# Fitting an antibody to a Chryseobacterium DNA alkylation repair protein

This site poses a mixed chemical problem. Its mostly helical surface sets nonpolar side chains, which are best shielded from water, beside charged and polar groups, which need a partner if they are buried. The target is a DNA alkylation repair protein from the Chryseobacterium group, possibly a single domain of it, and the binder is an antibody Fv.

Target sequence: MLAKAFDHHCSITGYEQSLPKIKTWLNDSNANVKRAVIEGFRICMGRPYFKEHPKVAIHLISAHRSEDSEYLRKSVGNALRDIGKKHPAEVSEELAT

Starting antibody: VH: EVQLVESGGGLVKPGGSLKLSCTASGFTYTNDPMSWVRQTPEKRLEWVAFIFEVFDIIYYPDTVKGRFTISRDNAENTLYLQMSSLKSEDTAIYYCARQDEHEKEYWGLGTTLTVSS VL: DIQMTQSPSSLSASLGGRVTITCKASQDIYDNLAWYQHKPGKGPRLLIHYADILQPGIPSRFSGSGSGRDYSFSISNLEPEDVATYYCLQDSSGPSFGAGTKLELK

Predicted structure:
């Protein structure tokens, strides 16, 4: 539910134009907000902007790989795994840092 | 200390309207996702409304879309479900649900709507 | 719309035993599956979310597994308080519940 609604919001506004809000949401103290964005990227990676700029999404997602919430950490892992199917080099490079 | 209390249920004739309320207390944030879920007499559970204002998200299944409206009054810590054009199929116990900022989920005890001639 | 096919519709089992309930989604739900317990006169209770993550305070005799479209929920060492109806829920796209499984003790 949240992932598709997030993707729809970004498709209307523009994915690049949504980046400032995405960064704000990923810094929200409410884990539901952060998780919604990360699950949303599992859909958004199929969109033209993120196909052309996969490192943008990879960096934003991986910054949350050590969150206190087990649910959120699993969402991060799943999202990076999904992205790694299409962008293995970029994900491997990010995880090496 | 965390509490969700639904109210406003009752007996309504088909075609009527009713507004349910859910008052929340003990929550730290006002931006948590909230929902209405109902249990039918056949013991089926149905998610009938969802709101997460951070993302401007409101969801309704097709069975209630156009007839039900979810809204929040954050100043009063109250969630509403405005129901119109009620049908006998809307007879159910209606629950309010909320996730807190740590992703723990809370439910009220429900309020009963009966739609009958 | 994602349909959830929950099996079985009812179960009867002995104290101390083990039961398993399954849910199959009509399409991939990407681990966005939860298991609920519901008893008359109370609100539903979330037991497991994201396929296999227990909610705080839920005993470890409850477990979940699965991926893709196929998910399972198990209760081991059954206790009298486990008498309830159990539901799966997908929350990948427009939340939908399984039809429920009524658990009774022999």
């Amino acid at each position: 539910m949240l992932a598709k609604a997030f993707d729809h919001h970004c498709s209307i506004t523009g994915y690049e134009q949504s980046l400032p809000k995405i960064k704000t949401w990923l810094n929200d103290s409410n884990a539901n907000v952060k998780r919604a964005v990360i699950e949303g990227f599992r859909i958004c990676m199929g969109r033209p902007y993120f196909k052309e700029h996969p490192k943008v999404a990879i960096h934003l997602i991986s910054a949350h790989r050590s969150e206190d919430s087990e649910y959120l950490r699993k969402s991060v892992g799943n999202a990076l795994r999904d992205i790694g199917k299409k962008h293995p080099a970029e994900v491997s490079e990010e995880l090496a840092t | 200390e965390v509490q969700l209390v639904e109210s406003g249920g009752g007996l309504v004739k088909p075609g009527g309207s009713l507004k349910l309320s859910c008052t929340a207390s003990g929550f730290t944030y006002t931006n948590d996702p909230m929902s209405w879920v109902r249990q039918t007499p056949e013991k089926r559970l149905e998610w009938v409304a969802f709101i997460f204002e951070v993302f401007d998200i409101i969801y309704y299944p097709d069975t209630v879309k156009g007839r039900f409206t979810i809204s929040r009054d954050n100043a009063e810590n109250t969630l509403y479900l405005q129901m119109s054009s009620l049908k006998s199929e809307d007879t159910a116990i209606y629950y309010c649900a909320r996730q807190d900022e740590h992703e723990k989920e809370y439910w009220g005890l429900g309020t009963t709507l009966t739609v009958s001639s | 719309d994602i349909q959830m096919t929950q099996s079985p519709s009812s179960l009867s089992a002995s104290l101390g035993g083990r039961v398993t309930i399954t849910c199959k989604a009509s399409q991939d739900i990407y681990d966005n599956l939860a298991w609920y317990q519901h008893k008359p006169g109370k609100g539903p209770r979330l037991l497991i979310h994201y396929a296999d993550i227990l909610q705080p305070g839920i005993p470890s005799r409850f477990s979940g597994s699965g991926s893709g479209r196929d998910y399972s929920f198990s209760i081991s060492n059954l206790e009298p308080e486990d008498v309830a109806t159990y539901y799966c829920l997908q929350d990948s796209s427009g939340p939908s519940f399984g039809a429920g499984t009524k658990l009774e003790l022999k």

All structures and binding changes here come from computation, and none has been measured. Each variant is compared with the reference, the best design up to that point. Residues are numbered sequentially along each chain.

## 1. What does light-chain S93I do?

Prediction: The ranking is essentially unchanged, so the starting design remains the reference. In CDR-L3, serine rests against target K4, while isoleucine finds no lasting partner. That contact appears to matter little.

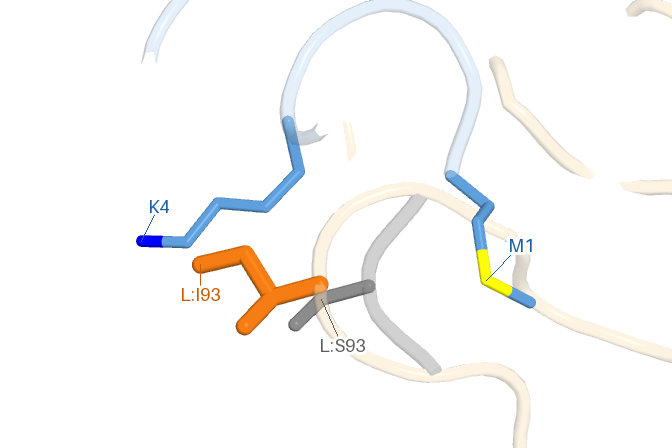
Light-chain S93I near target M1 and K4, with the old side chain gray, the new one orange and target residues blue. The close-ups each come from a single predicted structure, whose polar contacts are dashed; a bond that most other predictions lack is treated as absent in the text.

## 2. How does heavy-chain D32L fare?

Prediction: It ranks worse and is dropped. The CDR-H1 aspartate hydrogen-bonds to target N30, which a leucine side chain cannot do. The variant has no reliable pose, so this explanation is tentative.

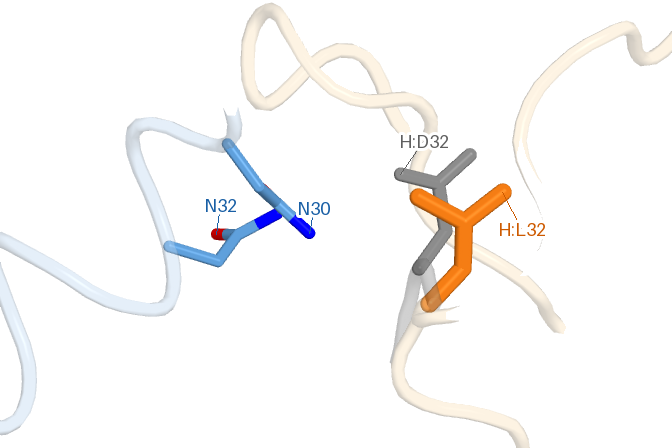
Heavy-chain D32L with target N30 and N32.

## 3. What follows from light-chain S92T?

Prediction: It comes out level, and the reference stands. Serine only grazes target M1, and threonine, one methyl group larger, only grazes M1 and K4.

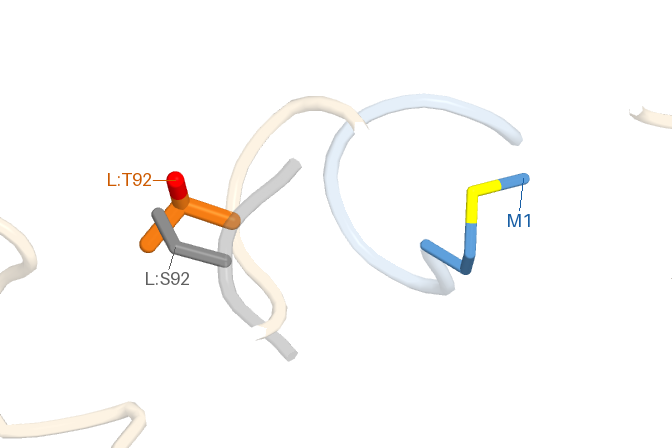
Light-chain S92T with target M1.

## 4. What happens with light-chain G94D?

Prediction: The modelled interaction gets stronger, and this variant becomes the reference. Glycine hardly reaches target M1, whereas aspartate forms a salt bridge with target K4. That charge pairing probably supplies the gain, perhaps helped by new packing of heavy-chain W47 on target M1 and heavy-chain I57 on target H8.

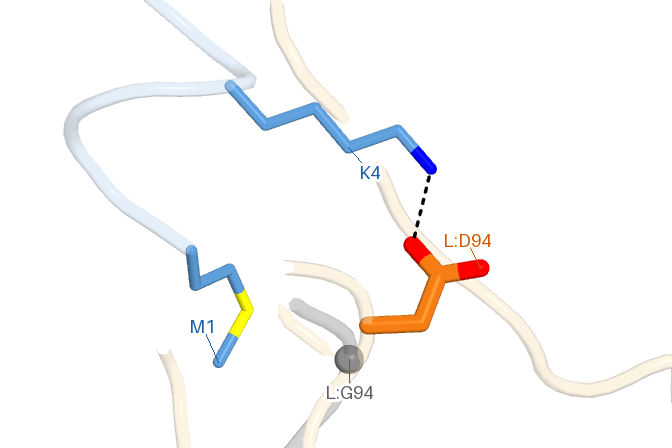
Light-chain G94D with target M1 and K4.

## 5. How does heavy-chain F52Q + light-chain Y50W compare?

Prediction: The pair ranks far worse and is discarded. In CDR-H2, F52 covers target L2, N32 and V33. In CDR-L2, Y50 lies against target Y71, K74 and S75 and hydrogen-bonds to E39, R42 and N78. Glutamine gives up a nonpolar ring and tryptophan a hydroxyl, but with two edits and no trustworthy pose, the cause is unresolved.

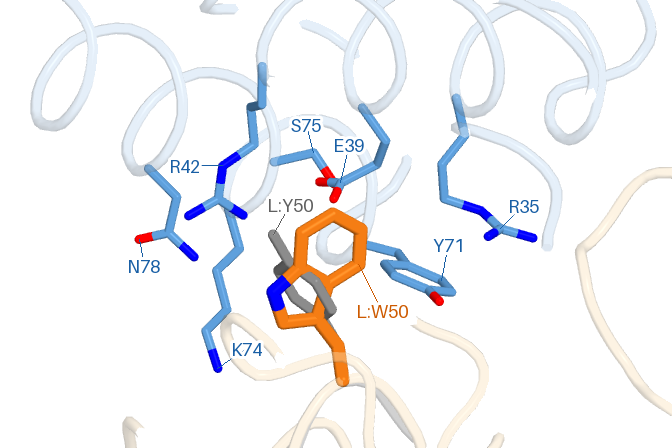
Light-chain Y50W, overlaid on the earlier pose, with target E39, R42, Y71, K74 and N78.

## 6. What is the effect of heavy-chain E101K?

Prediction: It comes out ahead and is carried forward. Both residues at this CDR-H3 position pack against target N30 and make a backbone-to-backbone hydrogen bond with target A31. These unchanged contacts do not explain the benefit of reversing the charge.

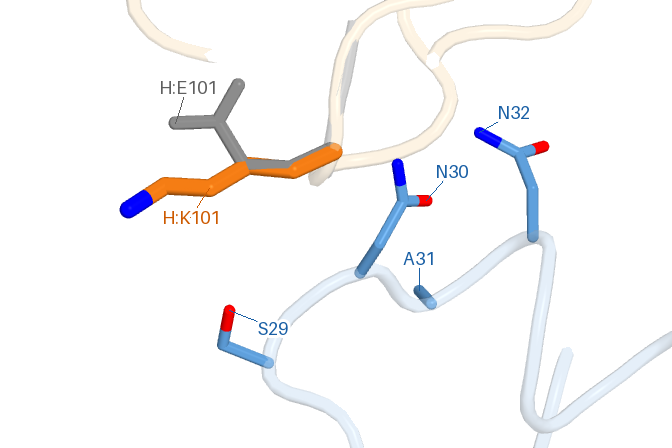
Heavy-chain E101K with target S29, N30, A31 and N32.

## 7. Where does heavy-chain F55L + D100P rank?

Prediction: It falls far behind, and neither edit is kept. F55 nestles among target A5, F6, H9, W25, V33 and A36, but the smaller leucine reaches only W25. Proline, which has no backbone NH, loses the backbone hydrogen bond from D100 to target N32. Either loss could be costly.

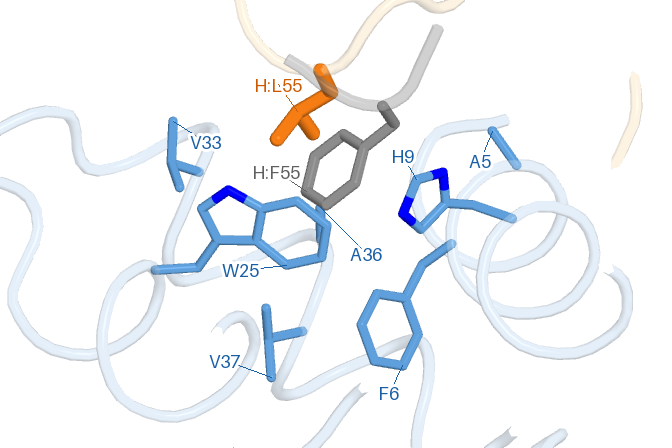
Heavy-chain F55L with target A5, F6, H9, W25, V33 and A36.

## 8. What about heavy-chain Y29F + light-chain Y30P?

Prediction: The modelled interaction gets much weaker, so the reference stays. Without its hydroxyl, heavy-chain residue 29 loses a hydrogen bond to target S29. In CDR-L1, proline only brushes target R42, where tyrosine packs against it. Proline may also distort the loop, but the effects cannot be separated.

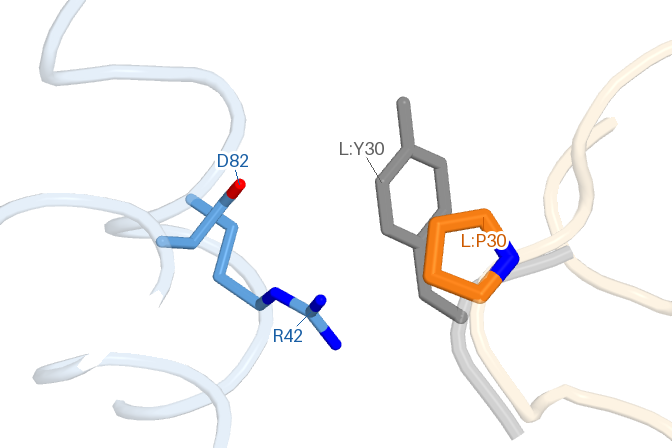
Light-chain Y30P with target R42 and D82.

## 9. What does heavy-chain K101Q + light-chain S92Y do?

Prediction: This combination ranks worse and is set aside. Glutamine keeps the lysine's contacts with target N30 and A31 but removes its charge. At light-chain 92, a hydrogen bond to target R42 gives way to a backbone bond with target M1. Either edit could be responsible.

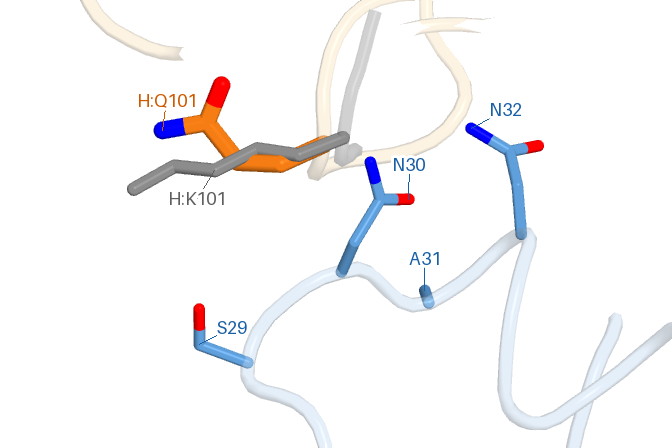
Heavy-chain K101Q with target S29, N30, A31 and N32.

## 10. How does heavy-chain Y29S fare?

Prediction: It ranks better and becomes the reference. Serine gives up the hydrogen bond to target S29 and only skims target N30, but heavy-chain N31 gains a backbone hydrogen bond to N30. A smaller residue may let CDR-H1 settle more favorably. The lost bond alone is therefore unlikely to explain variant 8.

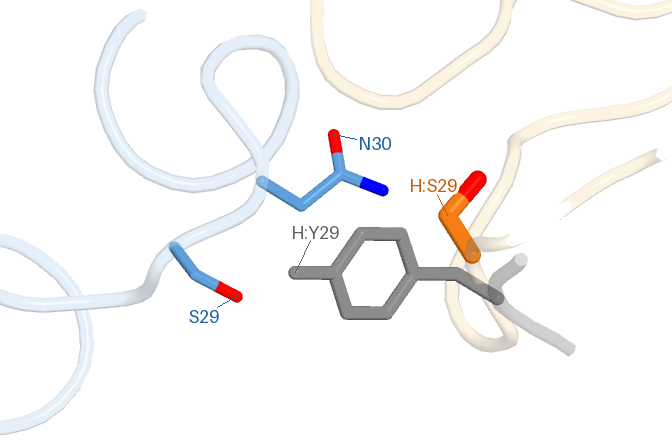
Heavy-chain Y29S with target S29 and N30.

## 11. What happens with light-chain S92Y alone?

Prediction: The modelled interaction gets weaker, and serine stays. In this reference, serine hydrogen-bonds to target R42 and the backbone of M1, while tyrosine only grazes M1, K4 and I43. Since threonine is tolerated in variant 3, bulk is a plausible problem, and it may also contribute in variant 9.

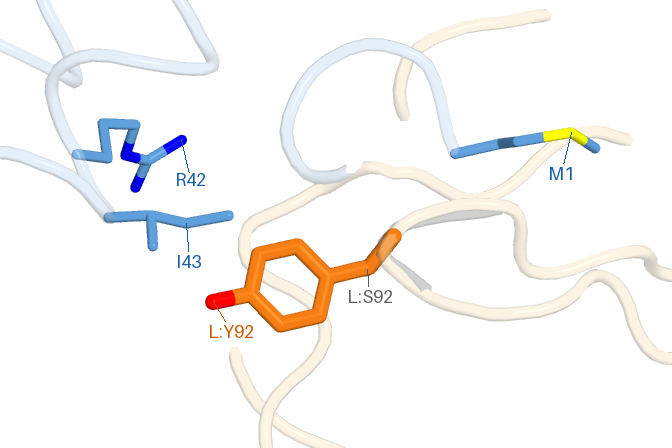
Light-chain S92Y with target M1, R42 and I43.

## 12. How does heavy-chain K101E + light-chain Y30N compare?

Prediction: It comes out behind, leaving the reference in place. Glutamate retains the contacts with target N30 and A31, though it undoes the favorable edit of variant 6. Asparagine loses most of the tyrosine's packing on target R42. Both edits may contribute.

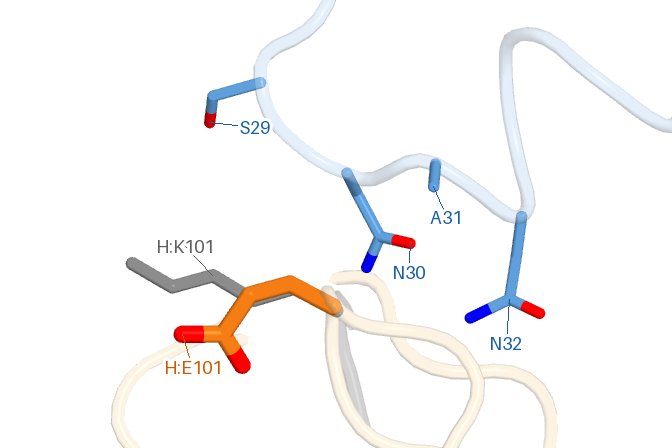
Heavy-chain K101E with target S29, N30, A31 and N32.

## 13. What follows from light-chain D31P + Y50Q?

Prediction: The variant ranks far worse and is dropped. D31 pairs with the charge of target K74 and hydrogen-bonds to N78, while Y50 spans target E39, Y71, K74, S75 and N78. Both replacements contact target R42 instead. Losing this whole network probably explains the fall, though each edit's share is unknown.

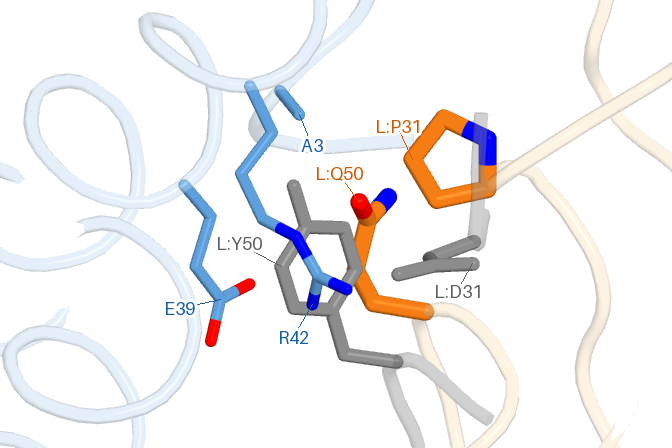
Light-chain D31P + Y50Q, with the old binder overlaid on the new pose, near target A3, E39 and R42.

## 14. What is the effect of heavy-chain P33R?

Prediction: The modelled interaction gets much weaker, so proline is retained. Its compact CDR-H1 ring sits against target N32, whereas arginine makes no stable contact. The salt bridge from heavy-chain E103 to target R35 also disappears, suggesting that the long, charged side chain disturbs the wider fit.

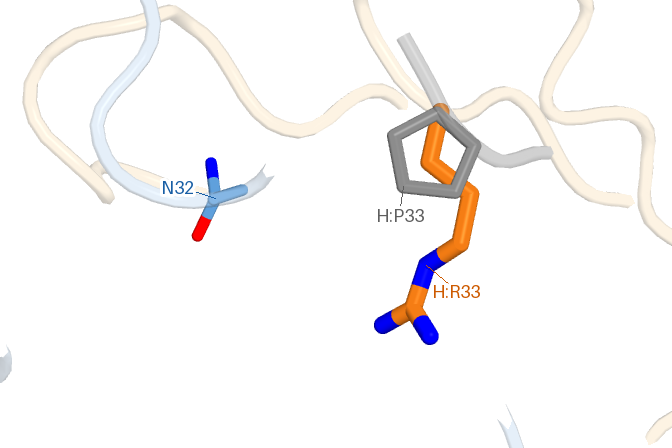
Heavy-chain P33R with target N32.

## 15. Where does heavy-chain I57A rank?

Prediction: It comes out ahead and takes over as the reference. Alanine keeps the CDR-H2 contact with target A5 but loses the one with H8. Neighboring heavy-chain D56 now packs against target H9 and hydrogen-bonds to it, so trimming the side chain may allow a closer approach.

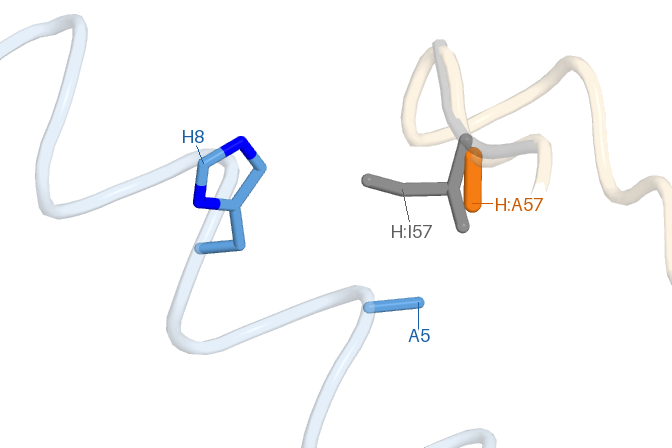
Heavy-chain I57A with target A5 and H8.

## 16. What about heavy-chain F50H?

Prediction: It ranks worse and is not kept. Both rings at this CDR-H2 position lie against target M1. The more polar histidine is probably a poorer match for methionine's nonpolar side chain.

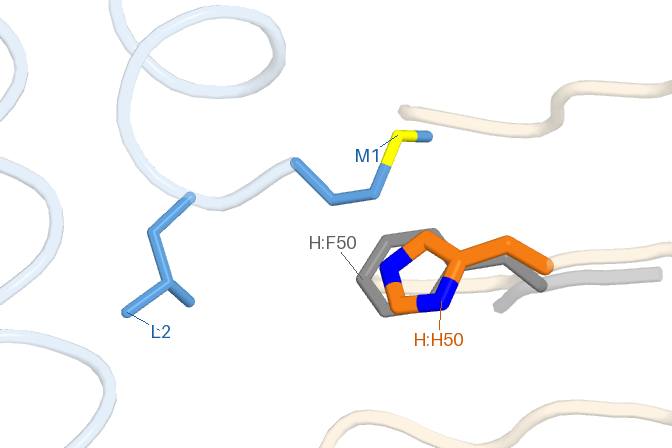
Heavy-chain F50H with target M1 and L2.

## 17. What does light-chain N32Y do?

Prediction: It comes out behind, and the reference holds. The CDR-L1 asparagine only grazes target R35 and E39, while tyrosine packs on E39 and hydrogen-bonds to R42. However, light-chain D31 loses its bond to target N78, and heavy-chain D56 its packing on target H9. The larger ring may gain contacts at the expense of others.

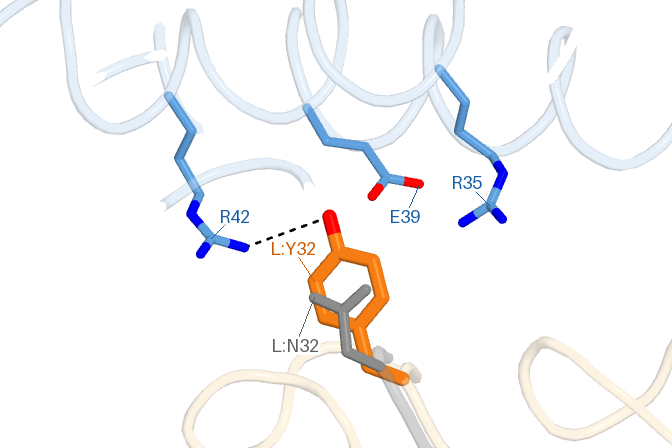
Light-chain N32Y with target R35, E39 and R42.

## 18. How does heavy-chain F55Y + light-chain P95E fare?

Prediction: The modelled interaction gets stronger, and both edits are kept. Tyrosine preserves the packing on target A5, F6, W25, V33 and A36, loses H9, and adds a hydrogen bond to the backbone of V33. In CDR-L3, glutamate rests on target M1 as proline does. The new hydrogen bond is a plausible benefit, but neither edit is tested alone.

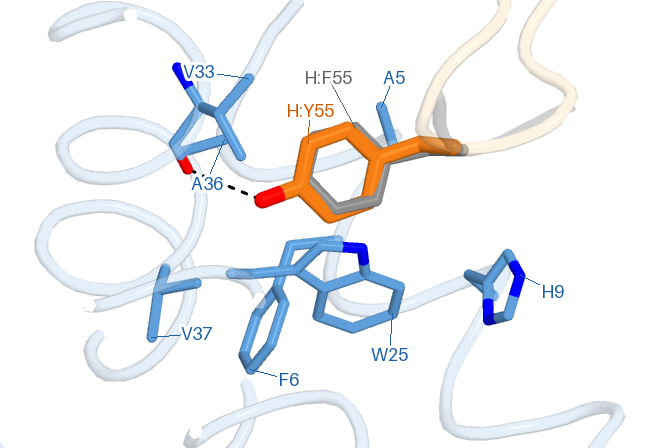
Heavy-chain F55Y with target A5, F6, W25, V33 and A36.

## What does this target want from a binder?

Variant 18 is the best design overall, ranking far better than the start and with a confidently predicted interface. It carries heavy-chain Y29S + F55Y + I57A + E101K and light-chain G94D + P95E.

Final antibody: VH: EVQLVESGGGLVKPGGSLKLSCTASGFTSTNDPMSWVRQTPEKRLEWVAFIFEVYDAIYYPDTVKGRFTISRDNAENTLYLQMSSLKSEDTAIYYCARQDKHEKEYWGLGTTLTVSS VL: DIQMTQSPSSLSASLGGRVTITCKASQDIYDNLAWYQHKPGKGPRLLIHYADILQPGIPSRFSGSGSGRDYSFSISNLEPEDVATYYCLQDSSDESFGAGTKLELK

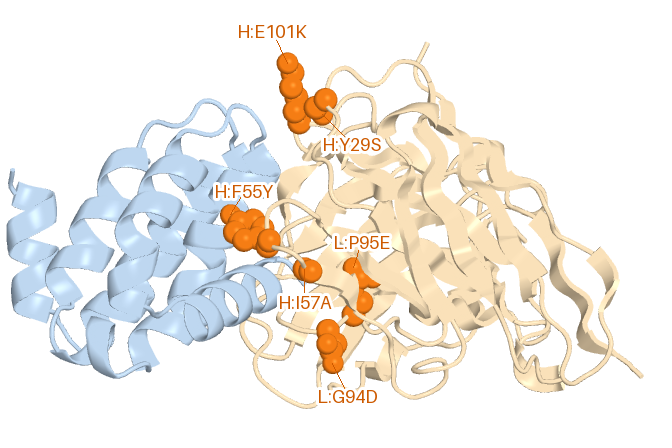
The final complex, with the target pale blue, the binder pale orange and side chains that differ from the start as orange spheres.

The predictions favor aromatic rings over the target's nonpolar patch: heavy-chain F50 on M1, F52 on L2 and V33, and Y55 among F6, W25 and A36. Light-chain Y50 combines packing and hydrogen bonding around target E39, Y71 and N78. Support for F52, Y55 and Y50 comes only from paired edits and their contacts.

Acidic side chains meet the target's positive charges: light-chain D94 with K4, light-chain D52 with K74, and heavy-chain E103 with R35. Near target N30 and N32, the predictions favor heavy-chain D32, P33 and K101. Small residues do well at heavy-chain 29 and 57 and light-chain 92.

They argue against added bulk at heavy-chain 33 or light-chain 32 and 92, a nonpolar replacement for heavy-chain D32, and a polar ring at heavy-chain 50. Every variant that introduces proline ranks far worse, although each also carries a second edit.